Designing a nanobody against a 2'-5' RNA ligase

The target is a 2'-5' RNA ligase from an unclassified Phenylobacterium, and the sequence used may be just one domain of the protein.

Target sequence: MDMVMQGMREVLFFGILPDAAAAAQMTVLGRDLANGDRLCPAEKLHLSLLGFQLDVWRRDTLLALARRVGAAIATEKFDVVLPKACSFARREASGSLVLRCAPAATGLLTRLKDGLVDAAAANGLNLRGPSRFTPHVTLAYRATAISETTLDRPISWRAREVVLIRSEQGRGRYTYVERWPLGST

Starting nanobody (VHH): QVQLQESGGGLVQAGGSLRLSCTTSGLTFDDYDFSWFRQAPGEEREFVGAISDDGDSTDYADSVKGRFTISRDNAKNTFYLQMNSLKTEDTAVYYCAATRSQPGWGFVGVDYWGQGTQVTVSS

Predicted starting complex, target first:
């Protein structure tokens, strides 16, 4: 399950946002696939890279560190391509309905995420964890599980920036803290 | 109600081996990623290693790669840290930790901590 606000406290995370056309395509597809289940609102659609809980005691320090980490991004612009829909379901008949990245793009996104981890470590912030990373966009967080489906037309857009997002408990929306253009350095 | 309890700590000579265990209760074991952290006196708590909920993915701090191995036994609701080729700089309190598994992205957070077990490596 994507952890953006699903019962978690305050979370700070790096992500990539779809452009308006891709977000509209995701909304249409989500209506078709979710069969009446509640959809992720269009303004919250994203691909998560790396995130962590904000401790009350360290909130400002962690925000400042995350900004320094984002400032170190040196990745070129690239295309995100989402050719498949599936469910991230554990042993249950329901789970997150997601769009998965093409295998070629997964490698680049993994390198971007690993670069963020390395930059965080250089600033004294350990963001290591289990190495499992499957980049995706969540269309619905609690939906009847579906079999993997290859889309007739993959949803795609060009990633031009990484965004730092703060997810606040009880708010229902995101605070977009900062953005860094890709390919700018 | 959720409890994580470390065991297996103690005194060991450099070059020796030790196996830590973390027994869990009050959680659905299969739904969690598990990790080990350590803290030497006067130092910040540091990551040692982690294992995914399905056991297929592991990660280790560079300082312990090749010497330490994490494993899990879902039938016993227990996970382990096998520590080989121990060095004096491995001396620390070792904590086990549980994070509700968040497949698909790199989330770092700890939902539950153990109480810690002392490991002392003498020269």
């Amino acid at each position: 399950m994507d952890m953006v606000m699903q019962g978690m406290r305050e979370v700070l995370f790096f992500g990539i946002l779809p452009d308006a056309a891709a977000a509209a395509q995701m909304t249409v597809l989500g209506r078709d696939l979710a069969n009446g289940d509640r959809l992720c609102p269009a303004e919250k659609l994203h691909l998560s890279l790396l995130g962590f809980q904000l401790d009350v005691w360290r909130r400002d320090t962690l925000l400042a560190l995350a900004r320094r980490v984002g400032a170190a991004i040196a990745t070129e612009k690239f295309d995100v391509v989402l050719p498949k829909a599936c469910s991230f379901a554990r042993r249950e008949a329901s789970g997150s309905l997601v769009l998965r990245c093409a295998p070629a793009a997964t490698g680049l996104l993994t390198r971007l995420k690993d670069g963020l981890v390395d930059a965080a470590a250089a600033n004294g912030l350990n963001l290591r964890g289990p190495s499992r990373f499957t980049p995706h966009v969540t269309l619905a967080y609690r939906a009847t599980a579906i079999s993997e489906t290859t889309l007739d037309r993959p949803i795609s857009w060009r990633a031009r920036e990484v965004v730092l997002i703060r997810s606040e408990q009880g708010r229902g929306r995101y605070t977009y803290v900062e953005r860094w253009p890709l390919g700018s350095t | 109600q959720v409890q994580l309890q470390e065991s297996g700590g103690g005194l060991v000579q450099a070059g020796g081996s030790l196996r830590l265990s973390c027994t869990t209760s009050g959680l659905t074991f299969d739904d969690y990623d598990f990790s080990w952290f350590r803290q030497a006196p006067g130092e910040e708590r540091e990551f040692v290693g982690a294992i995914s909920d399905d056991g297929d993915s592991t990660d280790y701090a560079d300082s312990v790669k090749g010497r330490f191995t994490i494993s899990r036994d879902n039938a016993k609701n227990t996970f382990y840290l096998q520590m080989n080729s121990l060095k004096t700089e491995d001396t620390a309190v070792y904590y086990c930790a549980a994070t509700r598994s968040q497949p698909g992205w790199g989330f770092v957070g700890v939902d539950y901590w153990g109480q810690g077990t002392q490991v002392t490596v003498s020269s």

The site combines target strand residues (V11, F13, S48 to Q53 and F88) with loops, chiefly R90 to E92 and N126 to T134. Numbering runs sequentially along each chain and follows no antibody scheme. All structures and outcomes here are computed, and none has been tested by experiment. Changes are always made in the binder, and each trial is compared with the best design so far.

What does P103H/G109N/V110I do to the starting design? In CDR3, P103 grazes target F88, R90 and H136, while G109 and V110 brush target Q53. The variant ranks worse and is set aside. It cannot be placed reliably on the target, so there are no contacts to explain why.

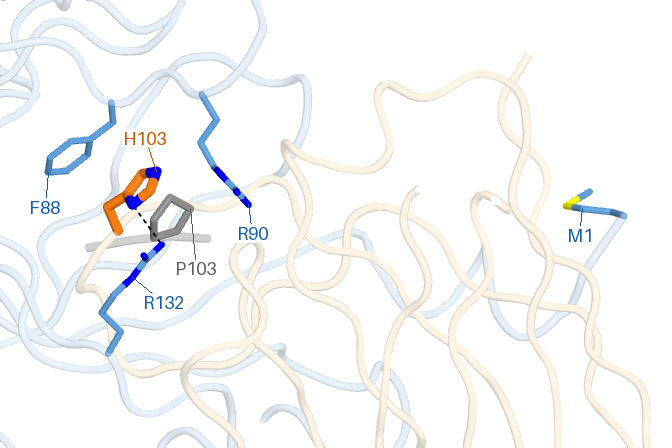
P103H near target F88, R90 and R132, with the old side chain gray, the new one orange and target residues blue. The close-ups each come from a single predicted structure, whose polar contacts are dashed; the discussion ignores those that don't recur across predictions.

How does D30G/S52Y/S57D/G106V fare? D30 in CDR1 skims target R90 and R91, S52 and S57 in CDR2 skim target P130 to R132, and G106 makes backbone hydrogen bonds with target L49 and G51. Computed binding goes up, and these changes are kept. In a shifted pose, G30 hydrogen-bonds through backbone to target R91, Y52 covers target G129 and P130, and D57 forms a salt bridge with target R128 and hydrogen-bonds to S131. V106 rests against target L50, K113 and G129. Firmer contacts probably explain the gain, though no single change can be credited.

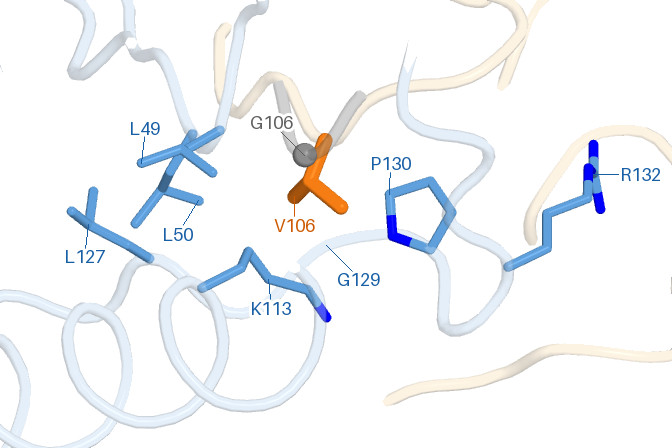
G106V among target L49, L50, K113, G129 and P130.

What follows from V106Y/V108A/G109N? V106 lies against target L50, K113 and G129, V108 pairs with the backbone of target G51 and Q53 and touches L127, and G109 hardly reaches target Q53. The predicted effect is positive, making this the best design so far. As the pose adjusts, Y106 adds target V117 and P130 and hydrogen-bonds to the backbone of L127 and G129. A108 holds on to target G51 and L127, while N109 meets target F52 and hydrogen-bonds to Q53. Tyrosine's combination of ring and hydroxyl may suit this stretch of nonpolar surface and exposed backbone.

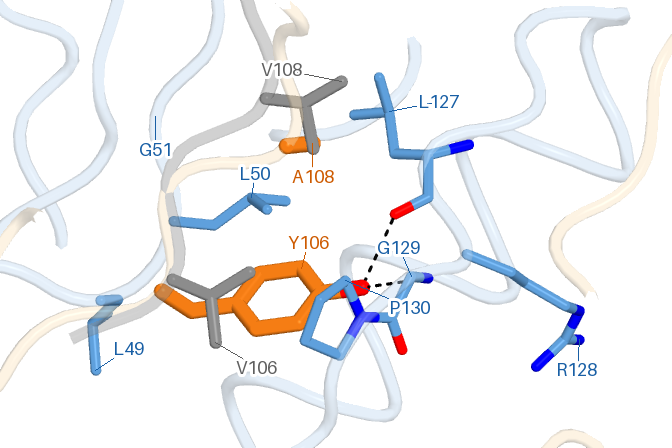
V106Y and V108A between target L49 to G51 and L127 to P130.

What about Y52D/Y106W/F107I/N109S? Y52 now lies on target P130 and R132, Y106 bridges the target's strand and loop, F107 covers target V11 and G51 to Q53, and N109 meets target F52 and Q53. This ranks far worse and is dropped. The pose moves, and although D52 gains a salt bridge to target R132, W106 touches only target R128 to P130, I107 only V11 and F52, and S109 only Q53. Lost hydrogen bonds and thinner contact with the strand are likely causes.

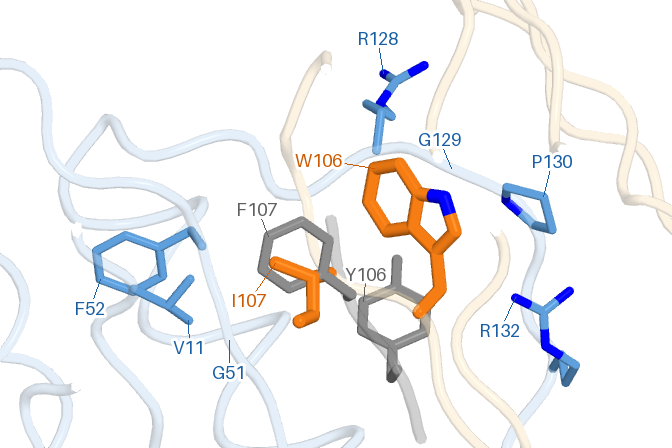
Y106W and F107I with target V11, G51, F52 and R128 to P130.

How does P103H/V110I/D111W compare? P103 leans on target F88, while V110 and D111 have no lasting target contact. The set is expected to help and is carried forward. The binder shifts, H103 meets target T134, and binder T28 hydrogen-bonds to target E92. I110 only grazes target M5 and Q53, and W111 finds no stable partner, so the contacts explain little. P103H and V110I also appeared in the first trial, which shows how much an outcome can depend on the surrounding sequence.

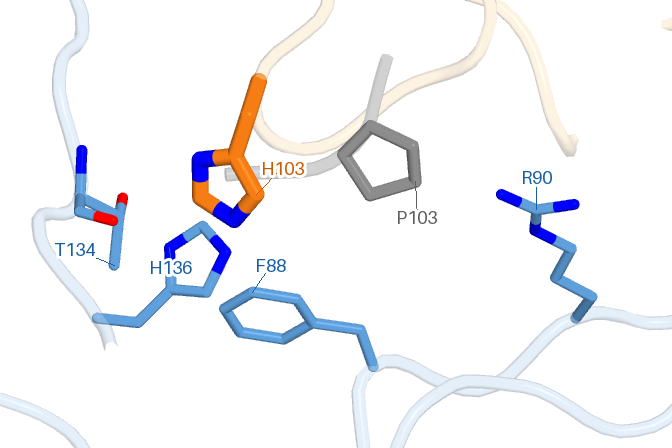
P103H beside target F88, R90, T134 and H136.

What happens with S35L alone, where the CDR1 serine just reaches target P130? The design ranks better, and the leucine stays. L35 sits against target P130, plausibly giving the proline ring a better nonpolar partner. The pose also shifts: binder A108 gains target F52, I110 hydrogen-bonds through backbone to target Q53, and W111 reaches target R9, while binder T28 lets go of target E92. Part of the benefit may therefore be indirect.

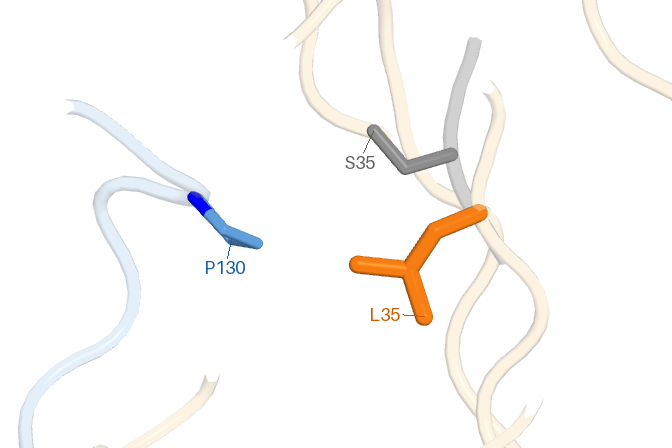
S35L next to target P130.

What is the effect of D59Q/F107I/A108L? D59 in CDR2 touches target P130 and hydrogen-bonds to both the side chain and backbone of S131. F107 now lies on target F52 and L127, and A108 sits against target V11, G51 and F52. Computed binding goes down sharply, and the variant is discarded. No dependable pose emerges, so broken hydrogen bonds or crowding at the strand are only guesses.

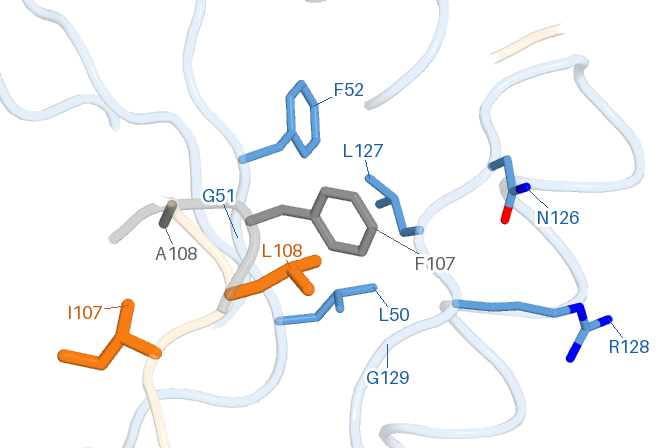
A108L and F107I laid onto the earlier design's pose, near target L50 to F52 and N126 to G129.

Where does D31K/Y52W/D54E/Y106T land? D31 touches target R91 but lies near the like-charged E92, Y52 covers target P130 and R132, D54 forms a salt bridge with that arginine, and Y106 rests on the proline. It ranks far worse and is not kept. Its position on the target is uncertain, though disturbing several partners of target P130 and R132 at once may be costly.

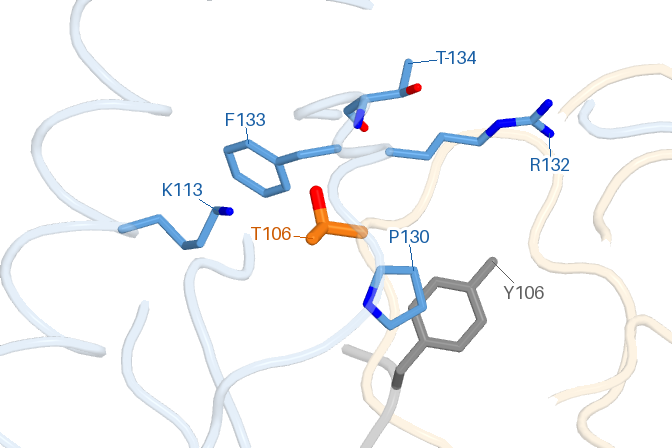
Y106T laid onto the earlier design's pose, near target K113, P130 and R132 to T134.

What does F107E do by itself? The phenylalanine contacts target F52 and L127 and makes a backbone hydrogen bond with Q53. The predicted effect is negative, so F107 remains. E107 keeps only target L127, and binder A108 and W111 both lose target V11. A charged carboxylate probably cannot replace the ring on this hydrophobic patch, and its neighbors seem to loosen with it.

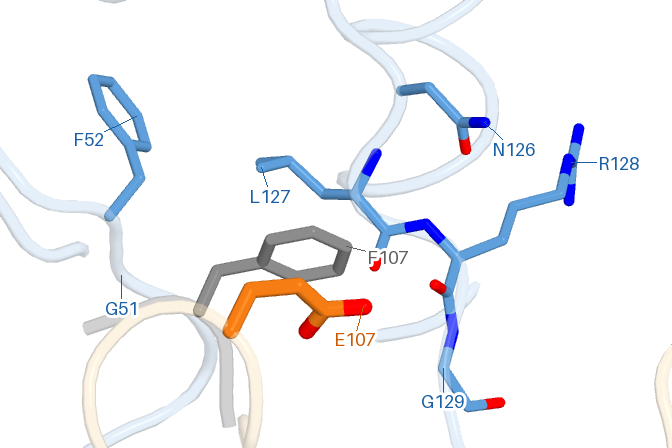
F107E near target G51, F52 and L127.

How does Y52D/H103G/F107I perform? Y52 spans target P130 and R132, H103 touches target F88 and pairs with the backbone of T134, and F107 joins target F52 and L127. These changes are expected to hurt badly and are left behind. In an altered pose, D52 and G103 make only glancing contacts, I107 keeps just target F52, and binder L35 leaves target P130. The smaller side chains likely leave too much surface uncovered.

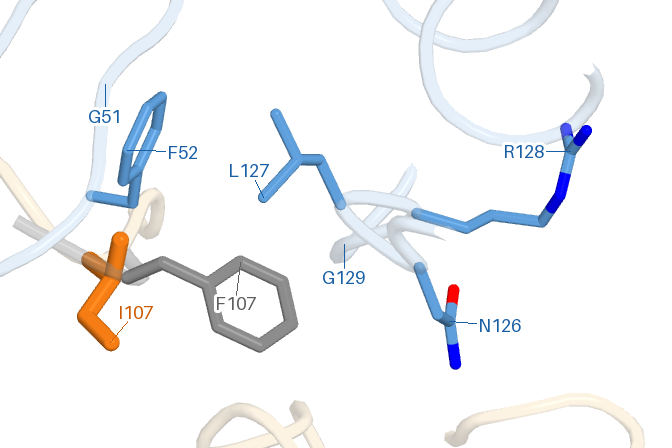
F107I near target G51, F52 and N126 to G129.

And D59T alone, replacing the aspartate that touches target P130 and hydrogen-bonds to S131? Computed binding falls steeply, so D59 stays. The variant has no trustworthy pose, but the single change shows that this position matters to the prediction. Threonine, neutral and branched, probably cannot reproduce the way the carboxylate accepts hydrogen bonds from the target's serine and backbone.

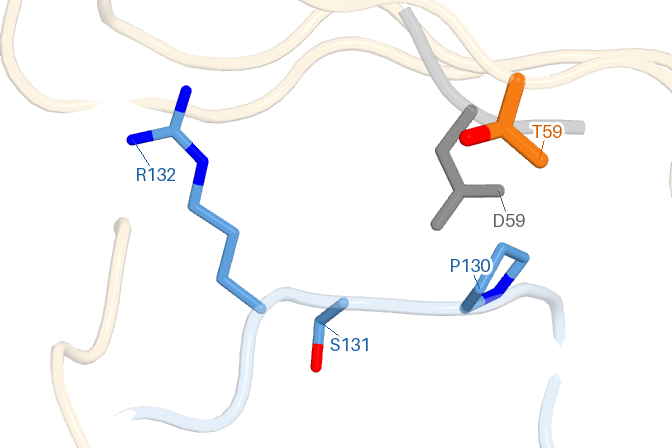
D59T beside target P130, S131 and R132.

What comes of Y52N/R100L/G104T/W105F? Besides Y52 on target P130 and R132, this involves R100, which forms a salt bridge with target E92, G104, which skims target R132 and F133, and W105, which covers target V11, F13, S48 and L50. The variant ranks far worse and is rejected. It cannot be positioned with confidence, so the costs of removing a charge, shrinking the aromatic surface and replacing a glycine remain inseparable.

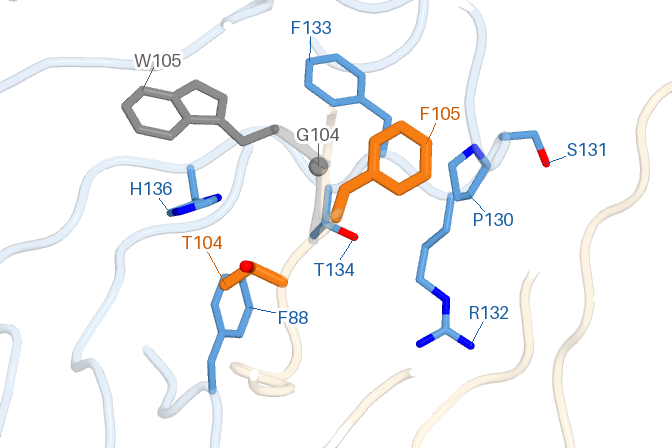
W105F and G104T laid onto the earlier design's pose, near target F88, P130 to T134 and H136.

How about Y52S/Y106G/F107W/W111D? Both tyrosines rest on target P130, F107 lies on target F52 and L127, and W111 now contacts target R9, V11 and Q53. The predicted effect is strongly negative, and nothing is carried forward. The pose changes and W107 spreads over target V11 and G51 to Q53, but S52 and G106 scarcely reach the target and D111 has no persistent contact. Binder L35 also loses target P130, suggesting that coverage of the strand does not make up for an exposed proline.

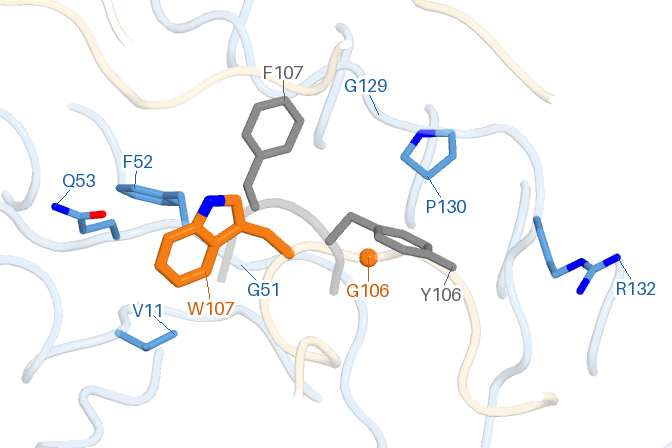
F107W and Y106G with target V11, G51 to Q53, G129 and P130.

What does D57E/W105N/Y106N bring? D57 now forms a salt bridge with target R132, W105 covers the patch around target F13 and L50, and Y106 touches target P130. It ranks worse and is passed over. E57 preserves the salt bridge, N105 hydrogen-bonds to the backbone of target L127, and N106 hydrogen-bonds to target S48. These polar contacts apparently do not repay the loss of aromatic packing.

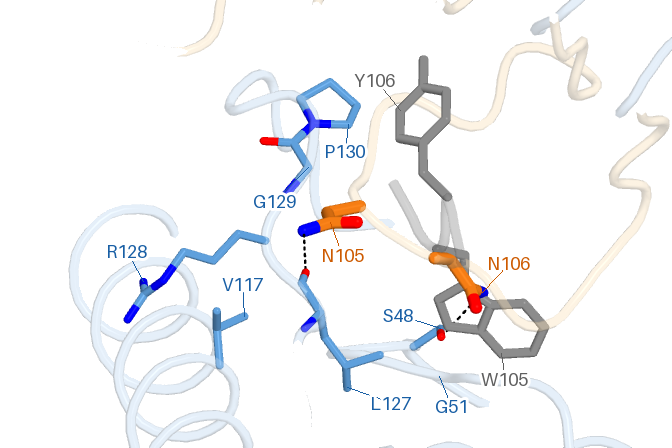
W105N and Y106N among target S48, G51 and L127 to P130.

How does L35F/D59N/G104N/Y106K turn out? L35, D59 and Y106 all touch target P130, D59 also hydrogen-bonds to target S131, and G104 brushes target R132 and F133. Computed binding goes down a long way, and the set is dropped. With the binder repositioned, F35 meets target P130 and S131, and K106 lies by target F13, H46 and F52. Neither N59 nor N104 holds a target contact. Losing the hold on target S131 may contribute, in line with D59T.

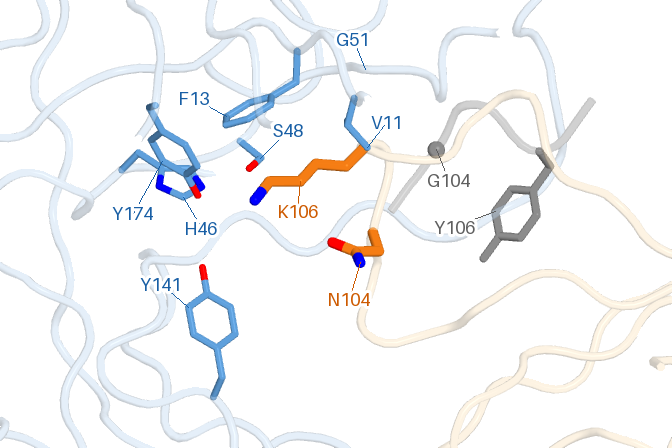
Y106K and G104N near target F13, H46, S48 and G51, with the old binder laid onto the new pose.

What is the result of Y52L/D53N/W105S? Y52 lies across target P130 and R132, D53 has a backbone hydrogen bond with target R91, and W105 covers target V11, F13, S48 and L50. The combination is expected to hurt greatly and is not adopted. After a shift in pose, L52 keeps only target R132, N53 touches target R90, and S105 merely skims target S48 and H136. Serine is probably too small and polar for the surface that tryptophan covered.

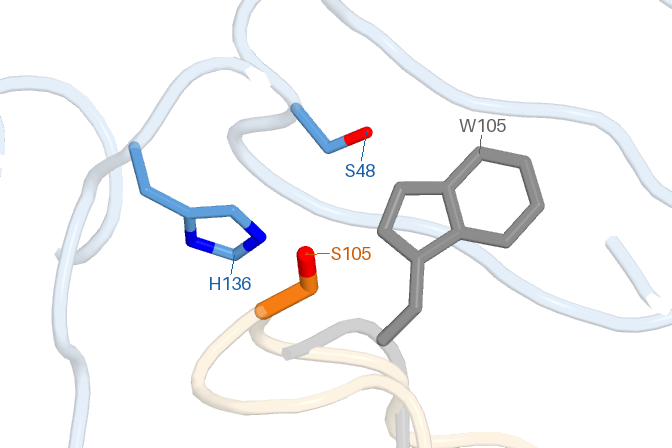
W105S near target S48 and H136, with the old binder laid onto the new pose.

What does H103S/G104D/W111Q do? H103 meets target F88 and T134, G104 lightly touches target R132 and F133, and W111 lies against target R9, V11 and Q53. The variant ranks worse and is set aside. S103 and Q111 make no lasting contact, D104 only grazes target S48 and H136, and binder I110 loses its hydrogen bond to target Q53. CDR3 seems to lose its grip on either side of its aromatic center.

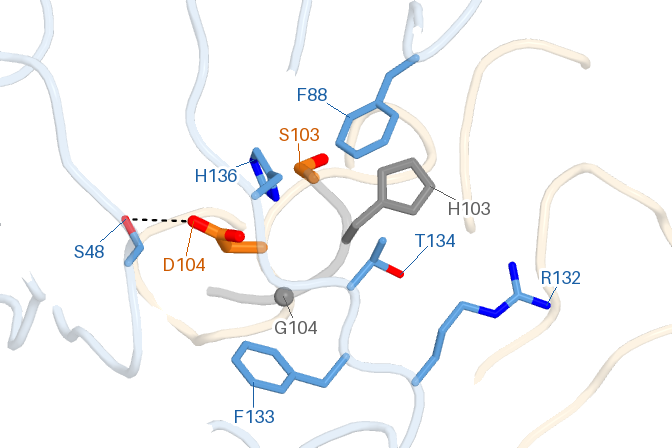
G104D and H103S near target S48, F88, R132 to T134 and H136.

The best design overall is the one completed by S35L, carrying D30G/S35L/S52Y/S57D/P103H/G106Y/V108A/G109N/V110I/D111W relative to the start. It ranks far better than the starting nanobody, and its interface is predicted with confidence.

Final sequence: QVQLQESGGGLVQAGGSLRLSCTTSGLTFGDYDFLWFRQAPGEEREFVGAIYDDGDDTDYADSVKGRFTISRDNAKNTFYLQMNSLKTEDTAVYYCAATRSQHGWYFANIWYWGQGTQVTVSS

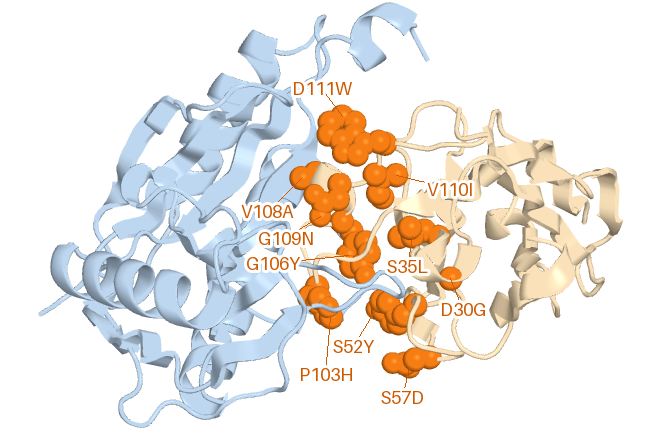
The final complex, with the target pale blue, the binder pale orange and side chains that differ from the start as orange spheres.

The predictions favor a binder that holds both the target's strands and its loop around P130. On the strands, they favor large aromatics in CDR3: W105 over target V11, F13 and L50, F107 on target F52 and L127, and W111 by target R9 and V11. Between them, the small A108 pairs with the backbone of target G51. On the loop, they favor enclosing target P130 with binder L35, F47, Y52 and Y106, with aspartate at binder position 59 for target S131. Binder D54 and D57 complement target R132, R100 pairs with target E92, and H103 meets target F88 and T134.

The clearest things to avoid are a negative charge at binder position 107 and threonine at 59, each tested alone, just as L35 is the only gain isolated. The predictions also disfavor replacing Y52, W105 or Y106, especially with small or polar residues, or adding a side chain at G104, though that evidence comes only from combined changes.